# A minibinder against ribose-5-phosphate isomerase B

Target, ribose-5-phosphate isomerase B from Bacillota: MQQQLKLAVGCDPAAYDFKVEILRVMEQNGYSIYDVGCDSAQEGLFATEAKKVADLVVSGQVDRGILLCGTGQGMAMAANKVPGVRAALCFDVFQAIMSREHNNANILCTGAWMITVPEALRMIEAWLFANYAGHHQDGLALMDAYDREGREG

Starting minibinder, 74 residues: MKFIWQKEVDEVISQEDPKEKMRELAEEVLSLPPGVEALKAYGELKAIFKIVAYASEDLEEEAEKLIERILDHI

A model of the two together, with the target as the first chain:
């Protein structure tokens, strides 16, 4: 059941208010989301919060993660440094759905400067209902192999 | 349960023939000229149909069939 997915969300200061409003609406609609931080519109580092969400995802403590910053770029870059993460930078519903169906993304990244809260809410819910459709298995297997090679370093 | 997409889902489910409405919507988006606006319309319709499939047992099979048709079109 999609509302019973275990979810984590993180943000940097640029997306603090954006995250707060997204969480308020999502919780009103029956979603339970673990908020890792940051807790301030003034202080915080995108990479710290990205790592917290990424670690929860790859350990299986949550099923999927959501990461929010100004553009979404830093969150996607930082999260993808963690082996096992497939973080997708998305700004619309189609892009987000395809990140699940084609690429089996386990983290969604977006930006408070790029889209509105209503747009983010529609994108996030569409993403939560999207499932991997078996595409690109060879490319995904190579990505997993690259993660293993990196761990050797 | 109340979905972020509830209004769009209700516009399908409330029809006298929801399956025919779904087929009409799919044909409308699949007939759009290629481009960014067509892809955005595909995404919105797939979101609606995924939630319809979850929310209505009677419509699940039709919704999933139409979702696959849209995916294969891309």
């Amino acid at each position: 059941m999609q509302q019973q997915l275990k979810l984590a969300v993180g943000c940097d200061p640029a997306a603090y208010d954006f995250k707060v409003e997204i969480l308020r609406v999502m919780e009103q609609n029956g979603y339970s989301i673990y908020d890792v931080g940051c807790d301030s519109a003034q202080e915080g580092l995108f990479a710290t919060e990205a790592k917290k969400v990424a670690d929860l995802v790859v350990s299986g403590q949550v099923d999927r993660g959501i990461l929010l910053c100004g553009t979404g770029q830093g969150m996607a870059m930082a999260a993808n440094k963690v082996p096992g993460v497939r973080a997708a930078l998305c700004f619309d519903v189609f892009q987000a759905i395809m990140s699940r169906e084609h690429n089996n993304a386990n983290i969604l990244c977006t930006g408070a400067w790029m889209i509105t809260v209503p747009e983010a809410l529609r994108m996030i819910e569409a993403w939560l209902f999207a499932n991997y459709a078996g595409h690109h298995q060879d490319g995904l297997a190579l990505m997993d192999a690259y993660d293993r090679e990196g761990r050797e370093g | 349960m109340k979905f972020i997409w509830q209004k769009e889902v209700d516009e399908v489910i409330s029809q006298e023939d929801p399956k025919e409405k779904m087929r009409e919507l799919a044909e409308e988006v699949l007939s759009l000229p290629p481009g960014v606006e067509a892809l955005k319309a595909y995404g919105e319709l797939k979101a609606i149909f995924k939630i319809v499939a979850y929310a209505s047992e009677d419509l699940e099979e039709e919704a999933e069939k139409l979702i696959e048709r849209i995916l294969d079109h891309i």

The site was a largely helical surface of the target. It offered nonpolar side chains at V93, F94, I97, A126 and F129, with the charges of E101, R122 and E125 among them. The binder met it mainly with its N-terminal loop, E8 from helix 1, and one face of helix 3.

Every structure here, and every gain, loss or tie, was a computational estimate, never a measurement. Each round made one mutation in the best design so far, which we will call the reference.

## The N-terminal loop and its surroundings, and the F94 edge

Round 1 made F3L in the binder's N-terminal loop, and the design ranked lower. Leucine still lay against the target's E125 and F129, as phenylalanine had, but binder I4 lost target M26 and binder I51 lost E125, while binder W5 picked up A126. A broad aromatic ring may have filled this spot better than a branched aliphatic group.

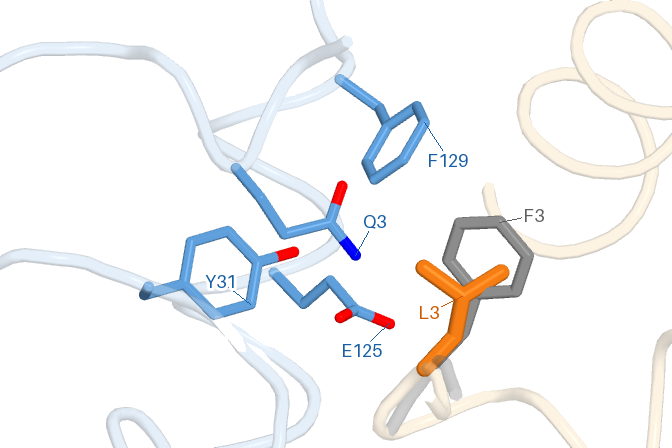
F3L near target Q3, Y31, E125 and F129, with the old side chain in gray, the new one in orange and target residues in blue. Throughout, dashed lines are the polar contacts of just the one model drawn; only those that persist from model to model count as bonds in the text.

In round 2, L39K on helix 3 ranked higher and became the reference. Both side chains rested against the target's F94, so the contacts did not explain the gain. Possibly lysine suited the spot because it can lay its carbon chain along a ring while keeping its charged tip in water.

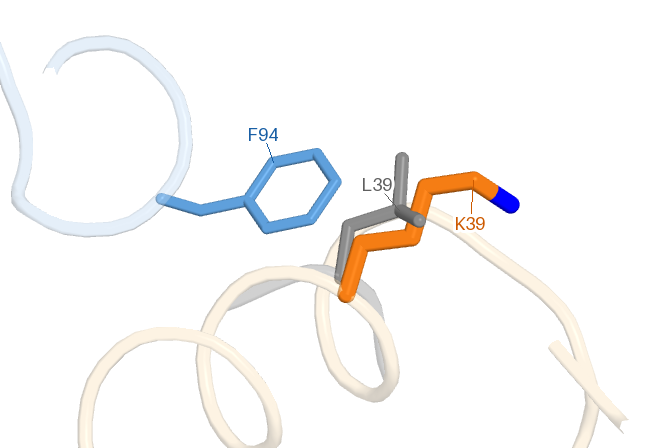
L39K beside target F94.

Round 3 brought I4N, in the loop, and a far lower ranking. Isoleucine had nestled among the target's M26, N29, L121, R122 and E125. Asparagine kept the backbone hydrogen bond to E125 and added hydrogen bonds to N29 and the backbone of L121, but it lost M26. The new bonds apparently could not pay for putting a polar amide in a partly greasy niche.

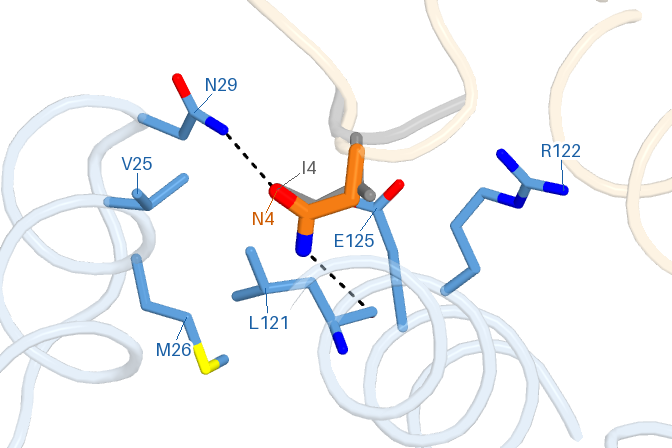
I4N among target V25, M26, N29, L121, R122 and E125.

K2R, also in the loop, left the ranking about level in round 4 and was not kept. Lysine had only grazed the target's N29, and arginine did no more than brush N29 and Q3. Neither seemed to contribute much.

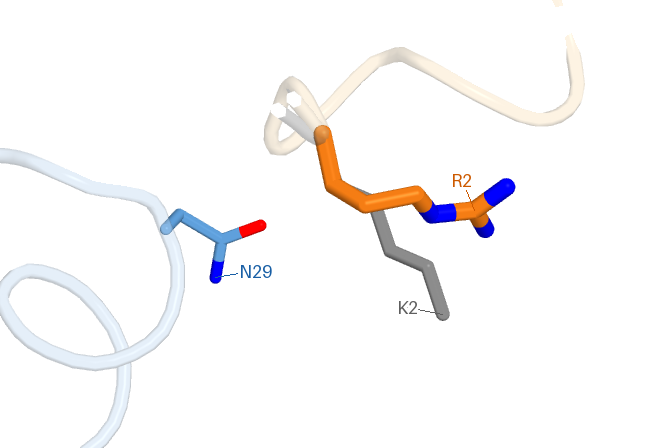
K2R near target N29.

Round 5 moved to helix 1, where E8N ranked lower. Glutamate had formed a salt bridge with the target's R122, which the shorter, neutral asparagine reduced to a hydrogen bond. Binder I4 also lost touch with target M26. The likely lesson was that the charge pairing mattered here.

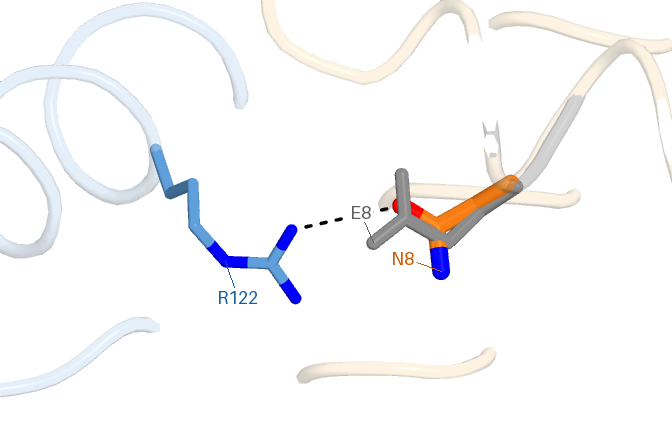
E8N facing target R122.

With F3M in round 6, the design again fell below the reference. Methionine reached the same target residues as phenylalanine, E125 and F129. The partners alone could not tell the two apart, but a flexible chain, like leucine before it, seemed a poor substitute for a flat ring.

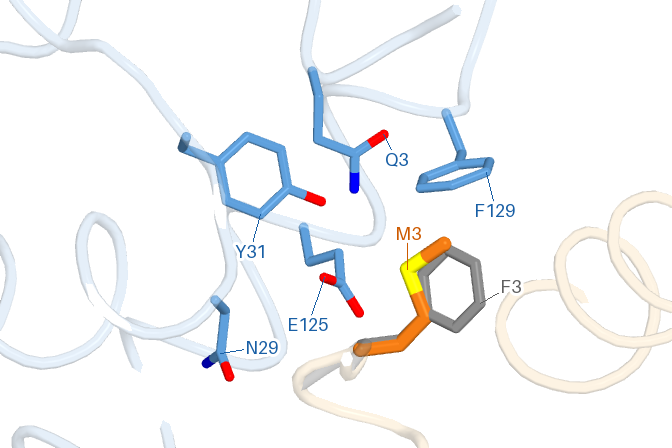
F3M near target Q3, N29, Y31, E125 and F129.

## The face of helix 3

Round 7 tried A47R, which ranked far lower. Alanine had sat against the target's A126, and with arginine the complex could no longer be modelled reliably, so there were no new contacts to read. Two alanines meeting suggests a close approach, probably with no room for a long, charged side chain.

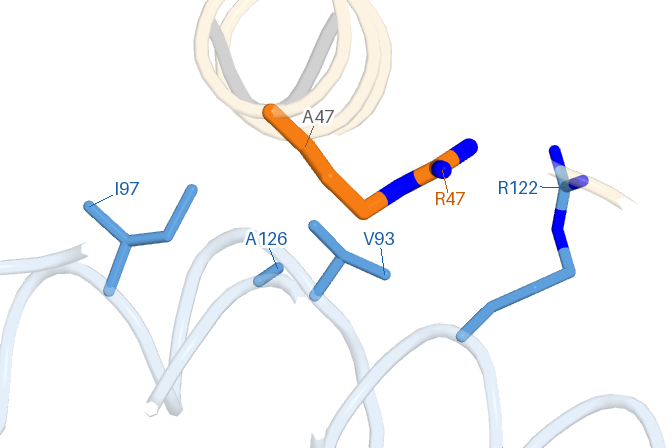
A47R, with the variant laid onto the earlier design's pose, near target V93, I97, R122 and A126.

One turn along the helix, I51Q ranked lower in round 8. Isoleucine had touched both E125 and F129 of the target. Glutamine kept only F129, and binder A47 came away from target A126. A compact hydrophobic group presumably fitted between the ring and the glutamate's carbon stem better than a polar one.

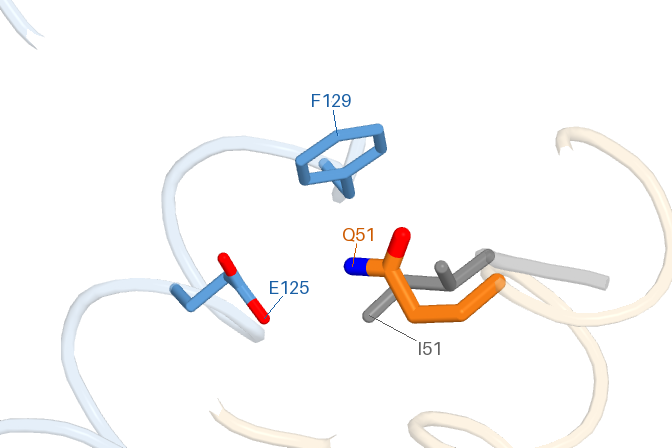
I51Q beside target E125 and F129.

In round 9, E44W ranked about even with the reference. This glutamate had formed a salt bridge with the target's R122 in the starting model, but in the reference it only skimmed R122 and V93. Tryptophan leaned on R122, while binder A47 lost target A126. The position appeared to have room for bulk without rewarding it, and glutamate stayed.

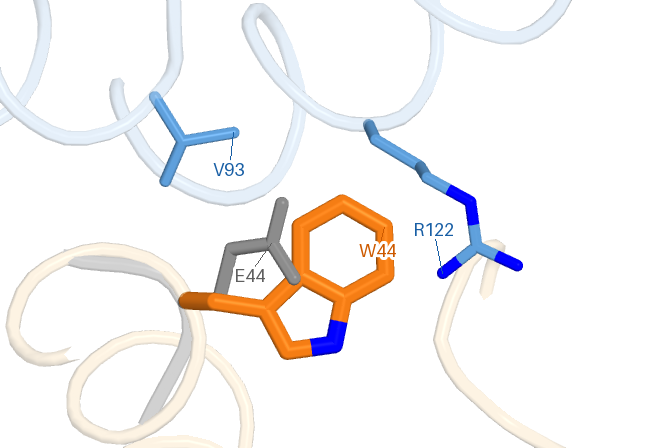
E44W near target V93 and R122.

Y54F, in round 10, also made no real difference to the ranking and was set aside. Tyrosine had lain against the target's F129, and phenylalanine touched both F129 and the target's M1. With the ring preserved, the hydroxyl seemed dispensable.

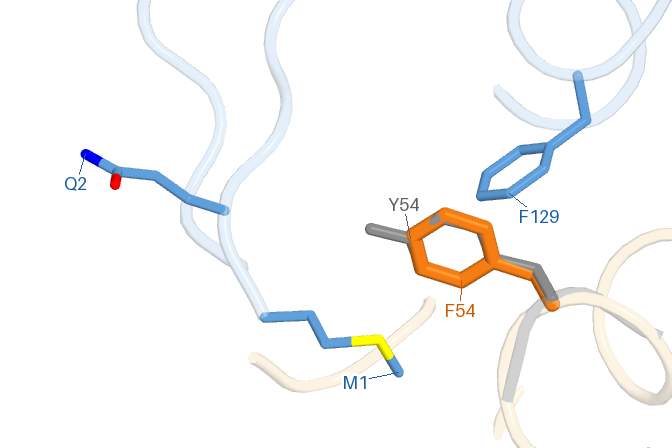
Y54F near target M1, Q2 and F129.

## The F129 end of the site

Round 11 repeated F3L, now with K39 in place, and it ranked lower once more. Leucine retained the target's E125 and F129. Binder W5 gained A126 and binder K50 gained a salt bridge to E101, but binder I4, A47 and I51 lost target M26, A126 and E125, respectively. The apparent preference for phenylalanine thus held in both backgrounds.

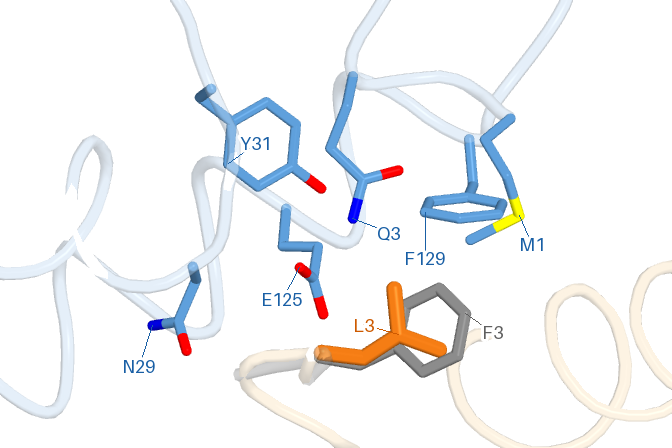
F3L near target M1, Q3, N29, Y31, E125 and F129.

At the binder's very first residue, M1Y ranked much the same in round 12. Methionine had touched the target's Q3, and tyrosine reached G30 as well. Extra contact at a chain end, which is often mobile, seemed to count for little, and methionine was retained.

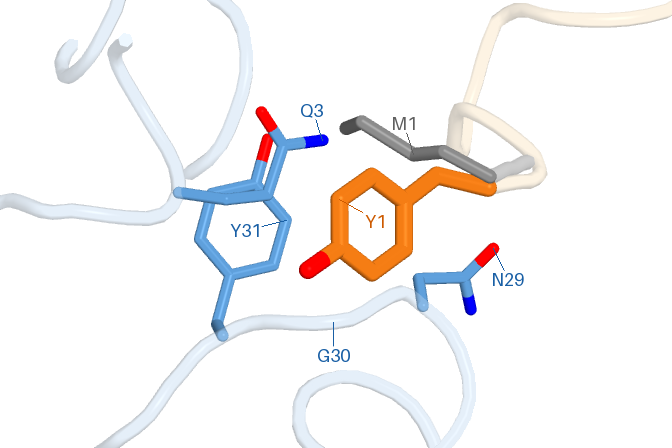
Binder M1Y near target Q3, N29, G30 and Y31.

Round 13 made K50N on helix 3, and the design ranked higher, becoming the reference with both K39 and N50. Lysine had simply rested against the target's F129. Asparagine kept that contact and added a hydrogen bond to the backbone of F129. A short amide that could reach a main-chain partner was a plausible source of the gain. Unlike the asparagine at position 4, it did not replace a hydrophobic residue.

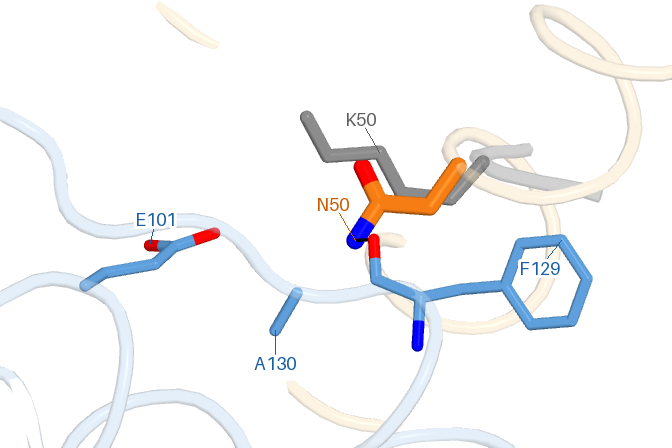
K50N near target E101, F129 and A130.

## Around V93, E125 and E101

G43K, on helix 3, ranked far lower in round 14. Glycine had made only glancing contact with the target's V93, F94 and I97. Lysine lay against F94 alone, and binder A47 lost target A126. Glycine's sparse contacts probably reflected a tight fit, in which having no side chain let the helix sit close to the hydrophobic patch.

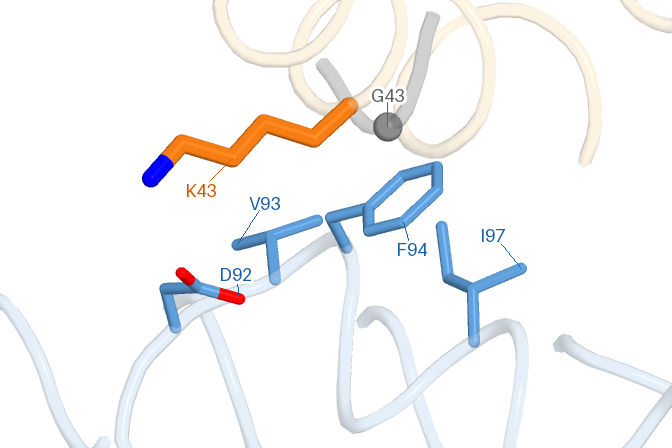
G43K near target D92, V93, F94 and I97.

Round 15 returned to the loop with W5T, and the ranking dropped steeply. Tryptophan had spanned the target's V93, R122 and E125, with a hydrogen bond to the backbone of R122 and another from its own backbone to E125. Threonine kept the latter, still touched R122 and added a bond to E125, but gave up V93 and the bond to R122.

Binder F3 also lost target E125 and binder I4 lost R122, although binder E44 gained V93. The large indole appeared both to fill the space and to hold its neighbors in position.

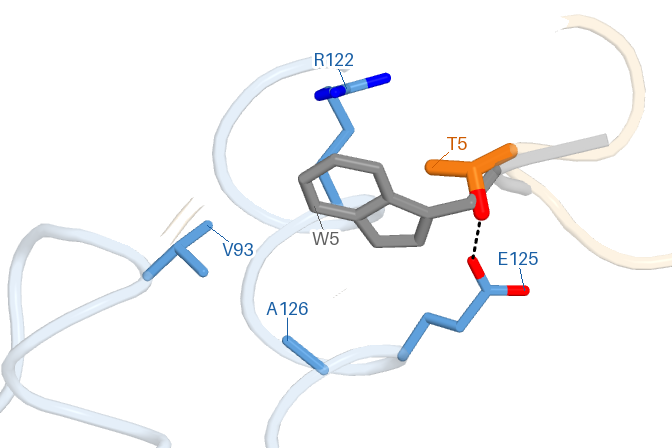
W5T among target V93, R122, E125 and A126.

For K46R on helix 3, in round 16, the ranking was essentially unchanged. Both side chains lay along the target's I97 and formed a salt bridge with E101. Either long, positive residue could evidently do the job, and lysine remained.

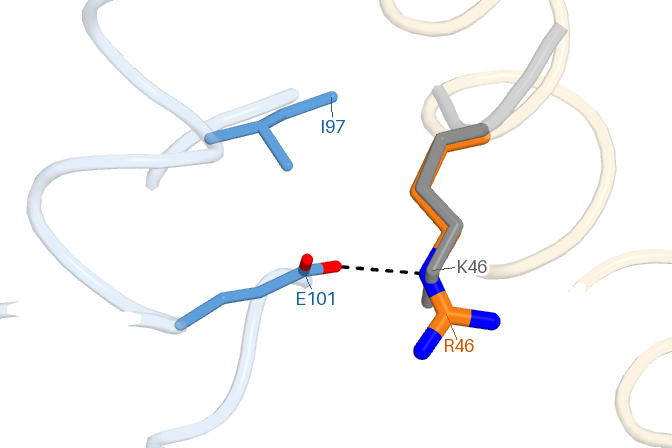
K46R beside target I97 and E101.

Round 17 put F3D into the loop, and it ranked lower. Aspartate left the target's E125 and F129 and only brushed N29. Binder I4 traded its backbone hydrogen bond to E125 for one to R122, binder M1 lost target Q3, and binder N50 lost its bond to F129. A small acid could not supply the ring's surface and may also have been repelled by E125.

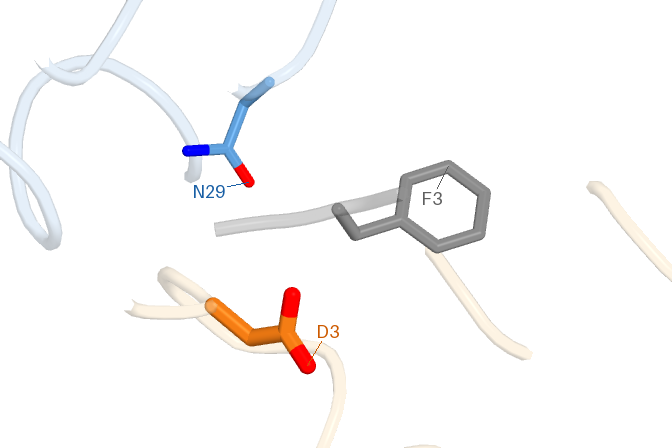
F3D, with the old binder laid onto the new pose, near target N29.

In round 18, W5D ranked far below the reference. Aspartate formed a salt bridge with the target's R122 and kept the backbone bond to E125, but it put a negative charge next to that glutamate and gave up tryptophan's packing. Binder F3 and I4 again lost E125 and R122, respectively, and new contacts from binder K2, I4 and E44 did not compensate. Since neutral threonine had also fared very poorly, the missing indole was probably the main cost.

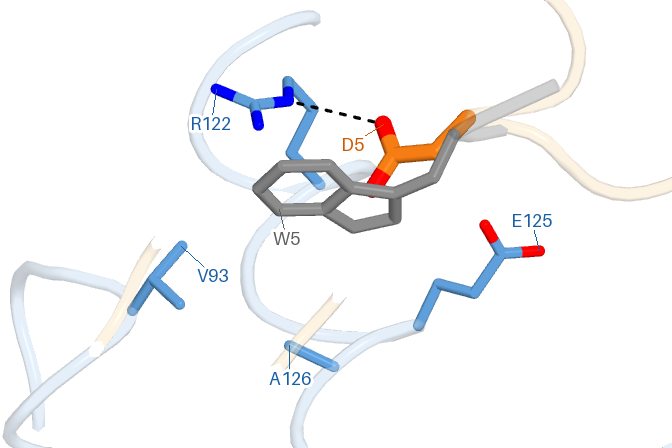
W5D among target V93, R122, E125 and A126.

Y42L on helix 3 came out roughly level in round 19 and was not adopted. Tyrosine had rested on the target's F94 and hydrogen-bonded to E101. Leucine kept only F94, and binder A47 lost target A126. Nonpolar contact with the ring seemed to be enough here.

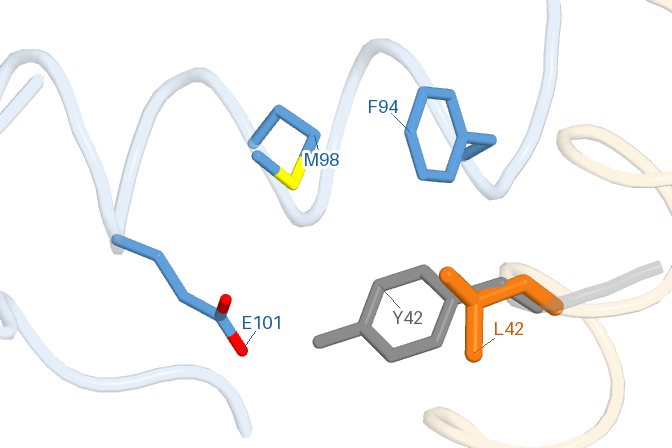
Y42L near target F94, M98 and E101.

## The complex as a whole

The best design was the reference from round 13. It carried L39K and K50N, ranked higher than the start, and had a confidently predicted interface.

Final minibinder: MKFIWQKEVDEVISQEDPKEKMRELAEEVLSLPPGVEAKKAYGELKAIFNIVAYASEDLEEEAEKLIERILDHI

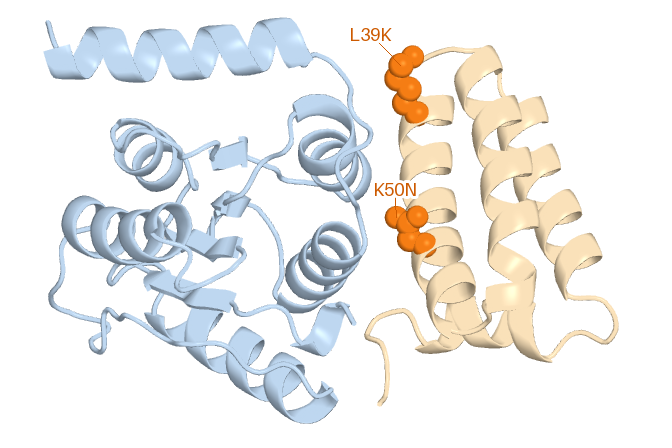
The final complex, with the target in pale blue, the binder in pale orange and the side chains that differ from the start as orange spheres.

## What this target wants from a binder

The predictions favored a hydrophobic N-terminal loop gripping the region around the target's R122 and E125. That meant tryptophan at binder position 5, isoleucine at 4 and phenylalanine at 3, with the backbones of 4 and 5 bonded to E125. Polar replacements at 4 and 5 were among the costliest changes, even when they brought new hydrogen bonds or a salt bridge. Nearby, glutamate at 8 was favored as a partner for R122.

On helix 3, the predictions favored very small residues at 43 and 47, where the binder passed close to the target's V93, F94, I97 and A126. At the target's F129, they favored isoleucine at 51 for packing and asparagine at 50 for a backbone hydrogen bond. Lysine was preferred to leucine at 39, beside F94, and either lysine or arginine served at 46, opposite E101. Positions 1, 2, 42, 44 and 54 each tolerated the one alternative tried.

By these predictions, a designer should avoid long, charged side chains at 43 and 47, an acid at 3 or 5, and any trade of a well-fitted hydrophobic residue at 3, 4, 5 or 51 for a polar one.